# Substitutions in an antibody Fv modelled against mRNA interferase RelE/StbE

The target was mRNA interferase RelE/StbE from Bacillaceae.

Target sequence: MTSNYRVIIEKKAEKFIKKQDVIRKKQIMKVIEQLQVDPYRVGNVKPVKGSDFETYRYRLGDFRLIYRIHNDELLILVLDIGPRGSIYK

Starting Fv, with heavy (HC) and light (LC) chains each numbered sequentially: VH: QVQLQQSGAELVRPGTSVKVSCKASGYNFTSYSMEWIKQRPGQGLEWIGVILIREGVTNYNEKFRVKATLTADKSSSTAYMQLSSLTSDDSAVYFCARDQFKYWGQGTLVTVSA VL: DIVMTQAAPSVPVTPGESVSISCRSSKSLQSSNGKPNLFWFLQRPGQSPQVLIYRVSNRASGVPDRFSGSGSGTAFTLRISRVEAEDVGVYYCMQSVIFPVTFGSGTRLEIK

Computed backbone of the complex, before any changes:
Amino acid sequence: MTSNYRVIIEKKAEKFIKKQDVIRKKQIMKVIEQLQVDPYRVGNVKPVKGSDFETYRYRLGDFRLIYRIHNDELLILVLDIGPRGSIYK
Amino acid sequence: QVQLQQSGAELVRPGTSVKVSCKASGYNFTSYSMEWIKQRPGQGLEWIGVILIREGVTNYNEKFRVKATLTADKSSSTAYMQLSSLTSDDSAVYFCARDQFKYWGQGTLVTVSA
Amino acid sequence: DIVMTQAAPSVPVTPGESVSISCRSSKSLQSSNGKPNLFWFLQRPGQSPQVLIYRVSNRASGVPDRFSGSGSGTAFTLRISRVEAEDVGVYYCMQSVIFPVTFGSGTRLEIK
């Protein structure tokens, strides 16, 4: 069963997205839209090991997008996005 | 039994700040977000924003981005909303709510009076 | 922002009659299962809002079966059959699909 989720983008991730060129912004926003429709049917995703909450990373070329699913509230929190080495815990 | 107990009514002067509290009990406070809603007398409901308690992350209605600041204290299971630079337009009842608006606090009346 | 419009600011009703309250969204409320997060609340005088219906048509716990919700896309309806005196209050629709969360302007149900 799937539903539309609210998406909240944490400030550091929002700032990073604003710095990207138009093409990259469109790619990121497309990923966010896919997550909003059904976060459990999005490819290029691996769970973040050691997280105490339902947390995933999405691979977008050289970048990684870290997000959490608050499934009981139909809410997704985008925690971070950036180059691969810069966002791993 | 889930309870959201809000702080009492406030009578404040224009240009000052006020902080409304919402004390939660009967559930794991960090497992749920907290929503805040404004209702002016005789008028409808406006969503102010949400705080994700576990992460401390907030998301605001743009209308309230400068006016309201949402915080929480995990140790006391209490969410807070601070309203700044008060004007008469801020006179309203303010509610906290959680779990997709299933549980509501009783409301806190804020009256801004010269 | 999605504007939620309740065209009727008030609806007078005689106890025992049925009434429908309409809510329209300025954009289609999409959901993969056809049941977006569209809510109906009742606020009785002096009380906090209480949820009646969630996800378009699901009754909240303790809500009588004479309350029902329906609709899709941009048009949603709350139906109250056999209205009782305790149903007096203001009814709000709300969407929690797209930021920011927005409420309808409210429809007051009044006993005539």

All structures and binding outcomes were predictions drawn from modelled interfaces, and none was measured.

(1) The first round combined HC S33K, L52F and V57I. In the starting design, HC S33 in CDR-H1 hydrogen-bonded to target E73 through both backbone and side chain. In CDR-H2, HC L52 lay against target H70, L75 and L77, and HC V57 against target L77. Assessed against the target, the variant showed a large loss in predicted affinity and was dropped. No reliable binding mode emerged. The larger side chains may have crowded a close-fitting surface, but their effects could not be separated.

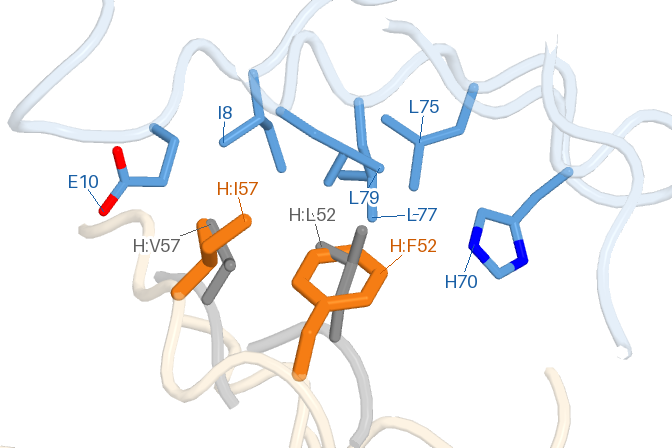
HC L52F and V57I near target I8, H70, L75 and L77, with old side chains in gray, new ones in orange and target residues in blue. Dashes in these pictures mark polar contacts in a single prediction; the description keeps to bonds found in a majority of the models.

(2) HC Q100K replaced a CDR-H3 glutamine that rested against target E73. As a result of the substitution, predicted affinity decreased, and the starting Fv remained the working design. The variant could not be placed on the target with confidence, so no contacts explained why a lysine beside an acidic residue fared poorly.

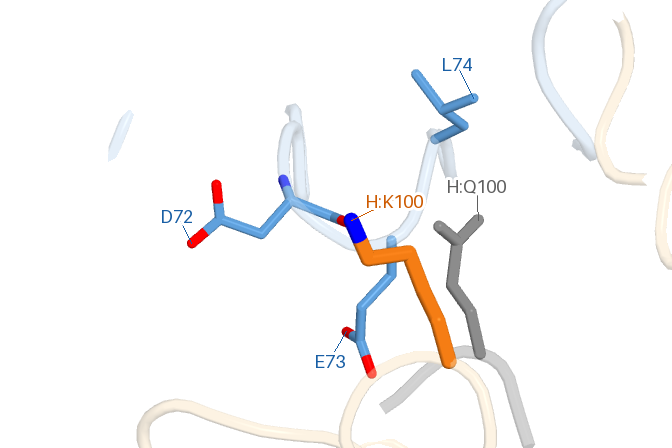
HC Q100K with target D72, E73 and L74.

(3) LC V97M lengthened a CDR-L3 residue that only grazed target Y5 and R6. The substitution was judged neutral for predicted binding and was not adopted. The methionine reached target T2 and S3, but contact with this possibly mobile N-terminal segment seemed to add little.

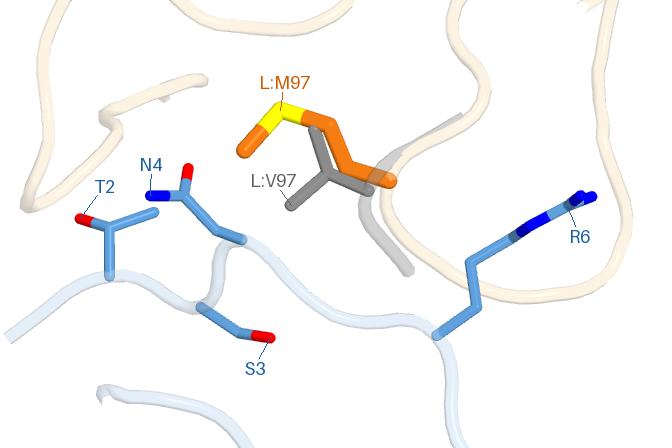
LC V97M with target T2, S3, N4 and R6.

(4) LC S96A removed the hydroxyl from a CDR-L3 serine in marginal contact with target R6. Per the model, it probably left recognition of the target intact, and the working design was unchanged. Alanine made similarly faint contact with target R6, suggesting that the hydroxyl contributed little in this setting.

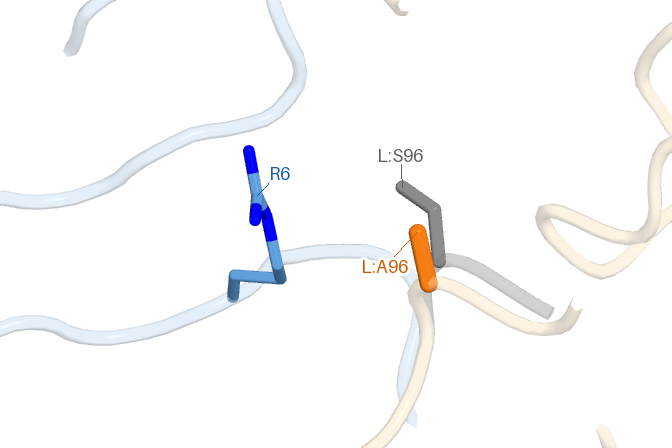
LC S96A beside target R6.

(5) This round combined HC Q100K with LC V97M and F99N. HC Q100 lay against target E73, LC V97 skimmed target Y5 and R6, and LC F99 in CDR-L3 had no consistent partner on the target. The variant registered a gain in predicted affinity and became the working design. HC K100 kept the contact with target E73 and hydrogen-bonded to the backbone of target D72. LC M97 met target N4 and made a backbone hydrogen bond to target Q36, while LC N99 lightly touched target R6, V7 and I8. Because HC Q100K alone had been unfavorable and LC V97M alone neutral, the gain presumably depended on LC F99N or on the combination, although LC F99N was not tested by itself.

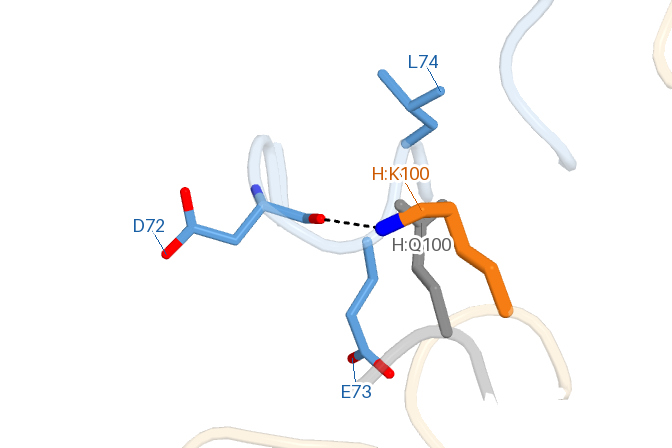
HC Q100K, one of the round 5 substitutions, with target D72, E73 and L74.

(6) HC L52R put a charged side chain where leucine sat against target I8, H70 and L77. Predicted affinity fell as a result, and leucine was retained. The arginine still contacted target H70 and L77, adding a hydrogen bond to the former and a salt bridge to target E73, but the pose shifted. HC V57 moved from target L77 to I8, LC Q30 engaged target T2 and S3, and LC M97 lost target N4. The new polar bonds apparently did not make up for disturbing the fit on this largely nonpolar patch.

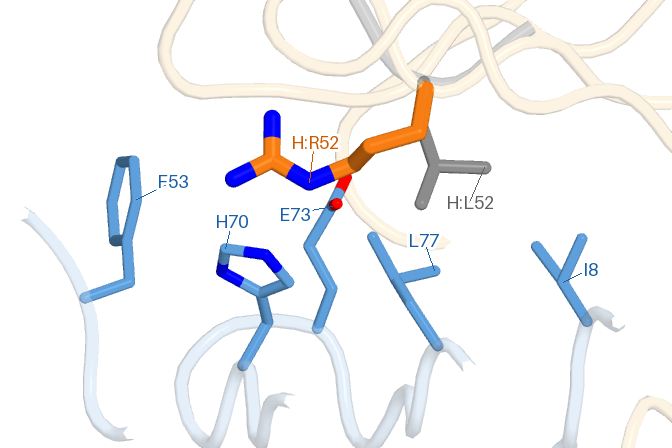
HC L52R among target I8, F53, H70, E73 and L77.

(7) HC E55P replaced a CDR-H2 glutamate that lay against target R68 and L77, forming a salt bridge with target R68 and a hydrogen bond with target H70. The substitution was judged strongly detrimental to predicted binding and was discarded. No dependable complex was obtained. Proline could supply neither polar interaction and may also have distorted the loop.

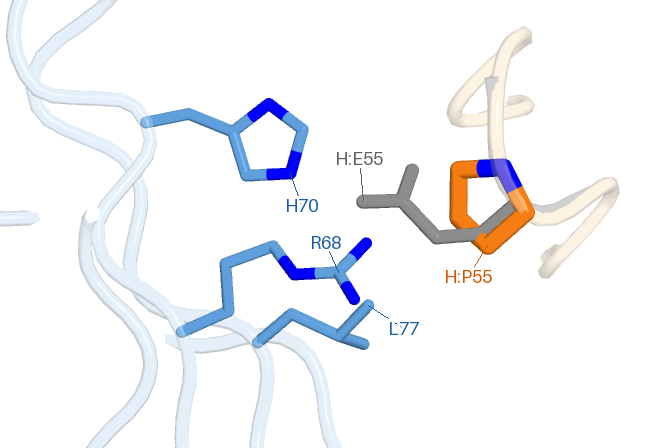
HC E55P laid onto the working design's pose, with target R68, H70 and L77.

(8) HC L52N was introduced with LC N37E and R55F. HC L52 contacted target I8, H70 and L77, LC N37 in CDR-L1 hydrogen-bonded to the backbone of target N4, and LC R55 in CDR-L2 leaned on target S3. According to the model, the set probably impaired recognition severely, and it was not carried forward. The binding orientation was left uncertain. Loss of nonpolar contact at HC 52 was a plausible contributor, but either LC substitution could also have been responsible.

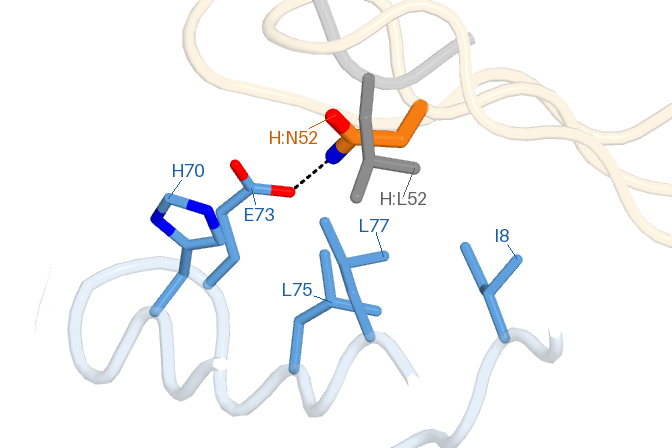
HC L52N with target I8, H70, E73, L75 and L77.

(9) HC R54L exchanged a CDR-H2 arginine that, in the working design, only brushed target R68. Evaluated against the target, the variant showed essentially no change in predicted affinity, and arginine stayed. The leucine settled against target F53 and H70, while HC L52 lost its contact with target H70. One contact may simply have been traded for another.

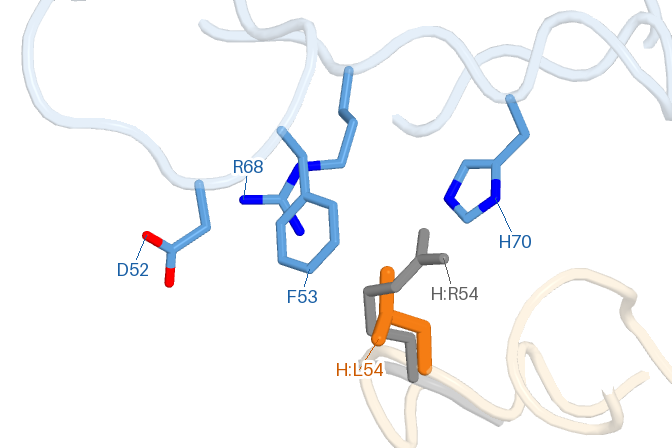
HC R54L near target D52, F53, R68 and H70.

(10) LC S31L altered a CDR-L1 serine that hydrogen-bonded to target N4. With this substitution, predicted affinity increased, and the variant became the working design. LC L31 bonded to target N4 through its backbone and nestled against target N4, E33 and Q36. The larger side chain probably bridged the target's N-terminal segment and nearby helix, burying more surface while a hydrogen bond was preserved.

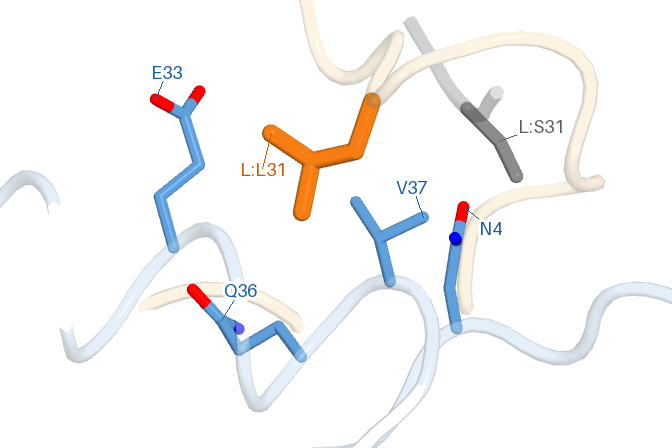
LC S31L with target N4, E33, Q36 and V37.

(11) LC L31F placed an aromatic ring at the same position, where leucine touched target N4, E33 and Q36. The change was rated unfavorable for predicted binding, so leucine was kept. Phenylalanine contacted target N4, Q36 and V37 but lacked the contact with target E33 and the backbone hydrogen bond to target N4. LC S32 lost target V37, although LC N37 gained a bond to the backbone of target N4. Together with round 10, this suggested a site that rewarded more bulk than serine but accommodated leucine better than a rigid ring.

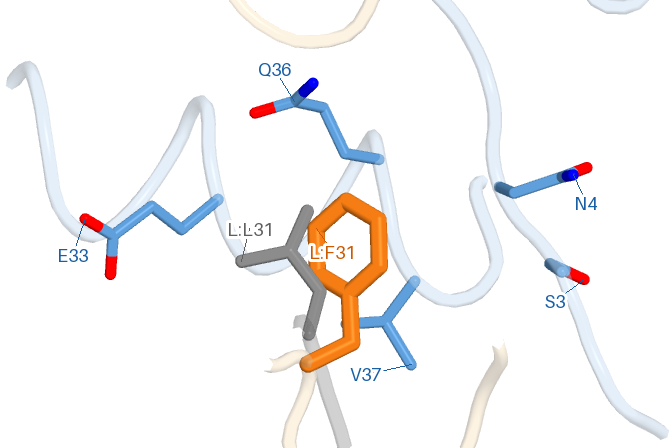
LC L31F with target S3, N4, E33, Q36 and V37.

(12) HC D99G removed a CDR-H3 aspartate side chain at the edge of contact with target E73. Per the model, it probably enhanced recognition of the target, and it entered the working design. Glycine made equally little contact, and the only new interaction was a like-charge approach of HC E35 to target E73, so the contacts did not explain the gain. Removing a negative charge near target E73, or freeing the loop backbone, may have helped.

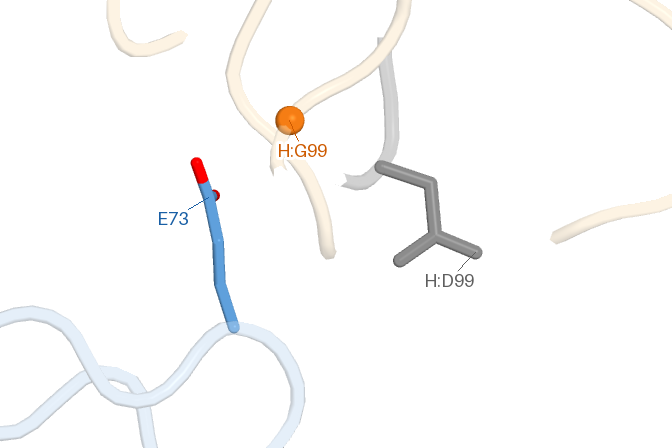
HC D99G beside target E73.

(13) LC N37Q added a methylene to a CDR-L1 asparagine that, by this stage, made only glancing contact with target N4, Y5 and R6. The variant showed a gain in computed affinity and became the working design. Glutamine hydrogen-bonded to the backbones of target N4 and L74, and the close approach of HC E35 to target E73 disappeared. The extra reach probably let the amide link two stretches of target backbone.

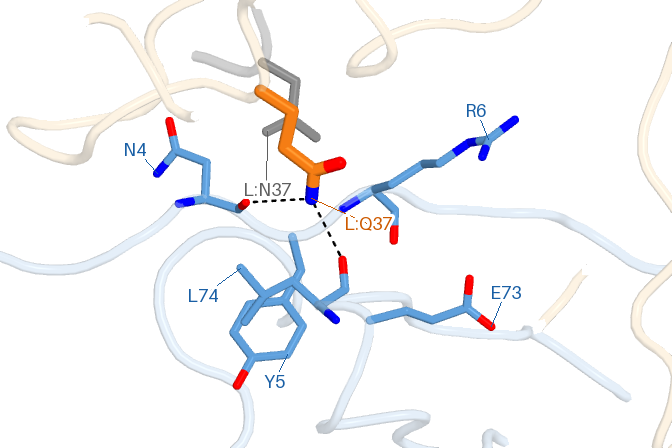
LC N37Q among target N4, Y5, R6, E73 and L74.

(14) LC P36S replaced the adjacent CDR-L1 proline, which scarcely contacted target N4. As a result, modelled affinity decreased, and proline was retained. Serine was just as peripheral, but contacts changed elsewhere. The hydrogen bonds from LC L31 to target N4 and from HC K100 to target D72 were lost, as was the contact of HC L52 with target H70. In exchange, HC R54 met target H70, LC L31 met target V37, and the backbone of LC S32 bonded to target E33. Proline may have acted indirectly, holding CDR-L1 in a shape that seated both chains.

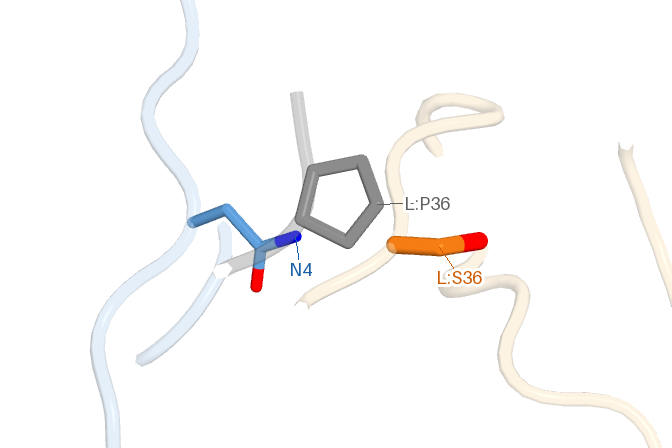
LC P36S beside target N4.

(15) HC E55R reversed the charge of the glutamate that paired with target R68, hydrogen-bonded to target H70 and touched target L77. The substitution was judged a large setback for predicted binding and was rejected. The model found no convincing placement for the variant. Arginine would be expected to repel target R68, and the similar result with proline pointed to loss of the carboxylate as a shared cause.

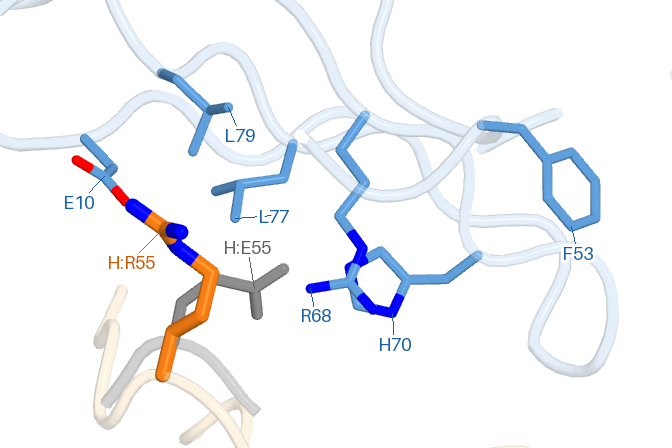
HC E55R with target E10, F53, R68, H70, L77 and L79.

The best design overall was that of round 13, carrying HC D99G and Q100K with LC S31L, N37Q, V97M and F99N. It was predicted to bind far better than the starting Fv, and its interface was modelled with confidence.

Final sequence: VH: QVQLQQSGAELVRPGTSVKVSCKASGYNFTSYSMEWIKQRPGQGLEWIGVILIREGVTNYNEKFRVKATLTADKSSSTAYMQLSSLTSDDSAVYFCARGKFKYWGQGTLVTVSA VL: DIVMTQAAPSVPVTPGESVSISCRSSKSLQLSNGKPQLFWFLQRPGQSPQVLIYRVSNRASGVPDRFSGSGSGTAFTLRISRVEAEDVGVYYCMQSMINPVTFGSGTRLEIK

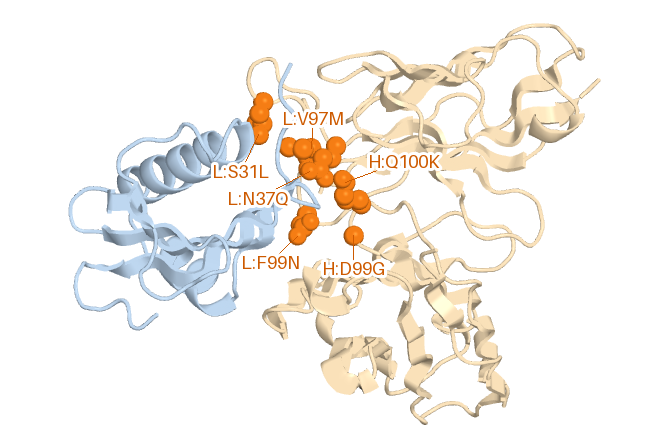
The final complex, with the target in pale blue, the Fv in pale orange and side chains that differ from the start as orange spheres.

Taken together, the predictions favored a heavy chain that matched the target's strands in both shape and charge. This meant leucine at HC 52 against target I8, H70 and L77, and glutamate at HC 55 for target R68 and H70, whereas HC 54 accepted either arginine or leucine. HC S33 hydrogen-bonded to target E73 and HC E35 paired with target R6 in both the starting and final designs, though neither was probed individually. Near the acidic target residues D72 and E73, glycine was preferred to aspartate at HC 99, and lysine at HC 100 was favored only as part of the set with LC M97 and N99.

On the light chain, the predictions favored a medium-sized aliphatic residue at LC 31 for target N4, E33 and Q36, proline at LC 36, and an amide at LC 37 long enough to reach the backbones of target N4 and L74. They disfavored proline or arginine at HC 55, arginine at HC 52, phenylalanine at LC 31 and serine at LC 36, as well as both combinations that replaced HC L52 along with other contacting residues.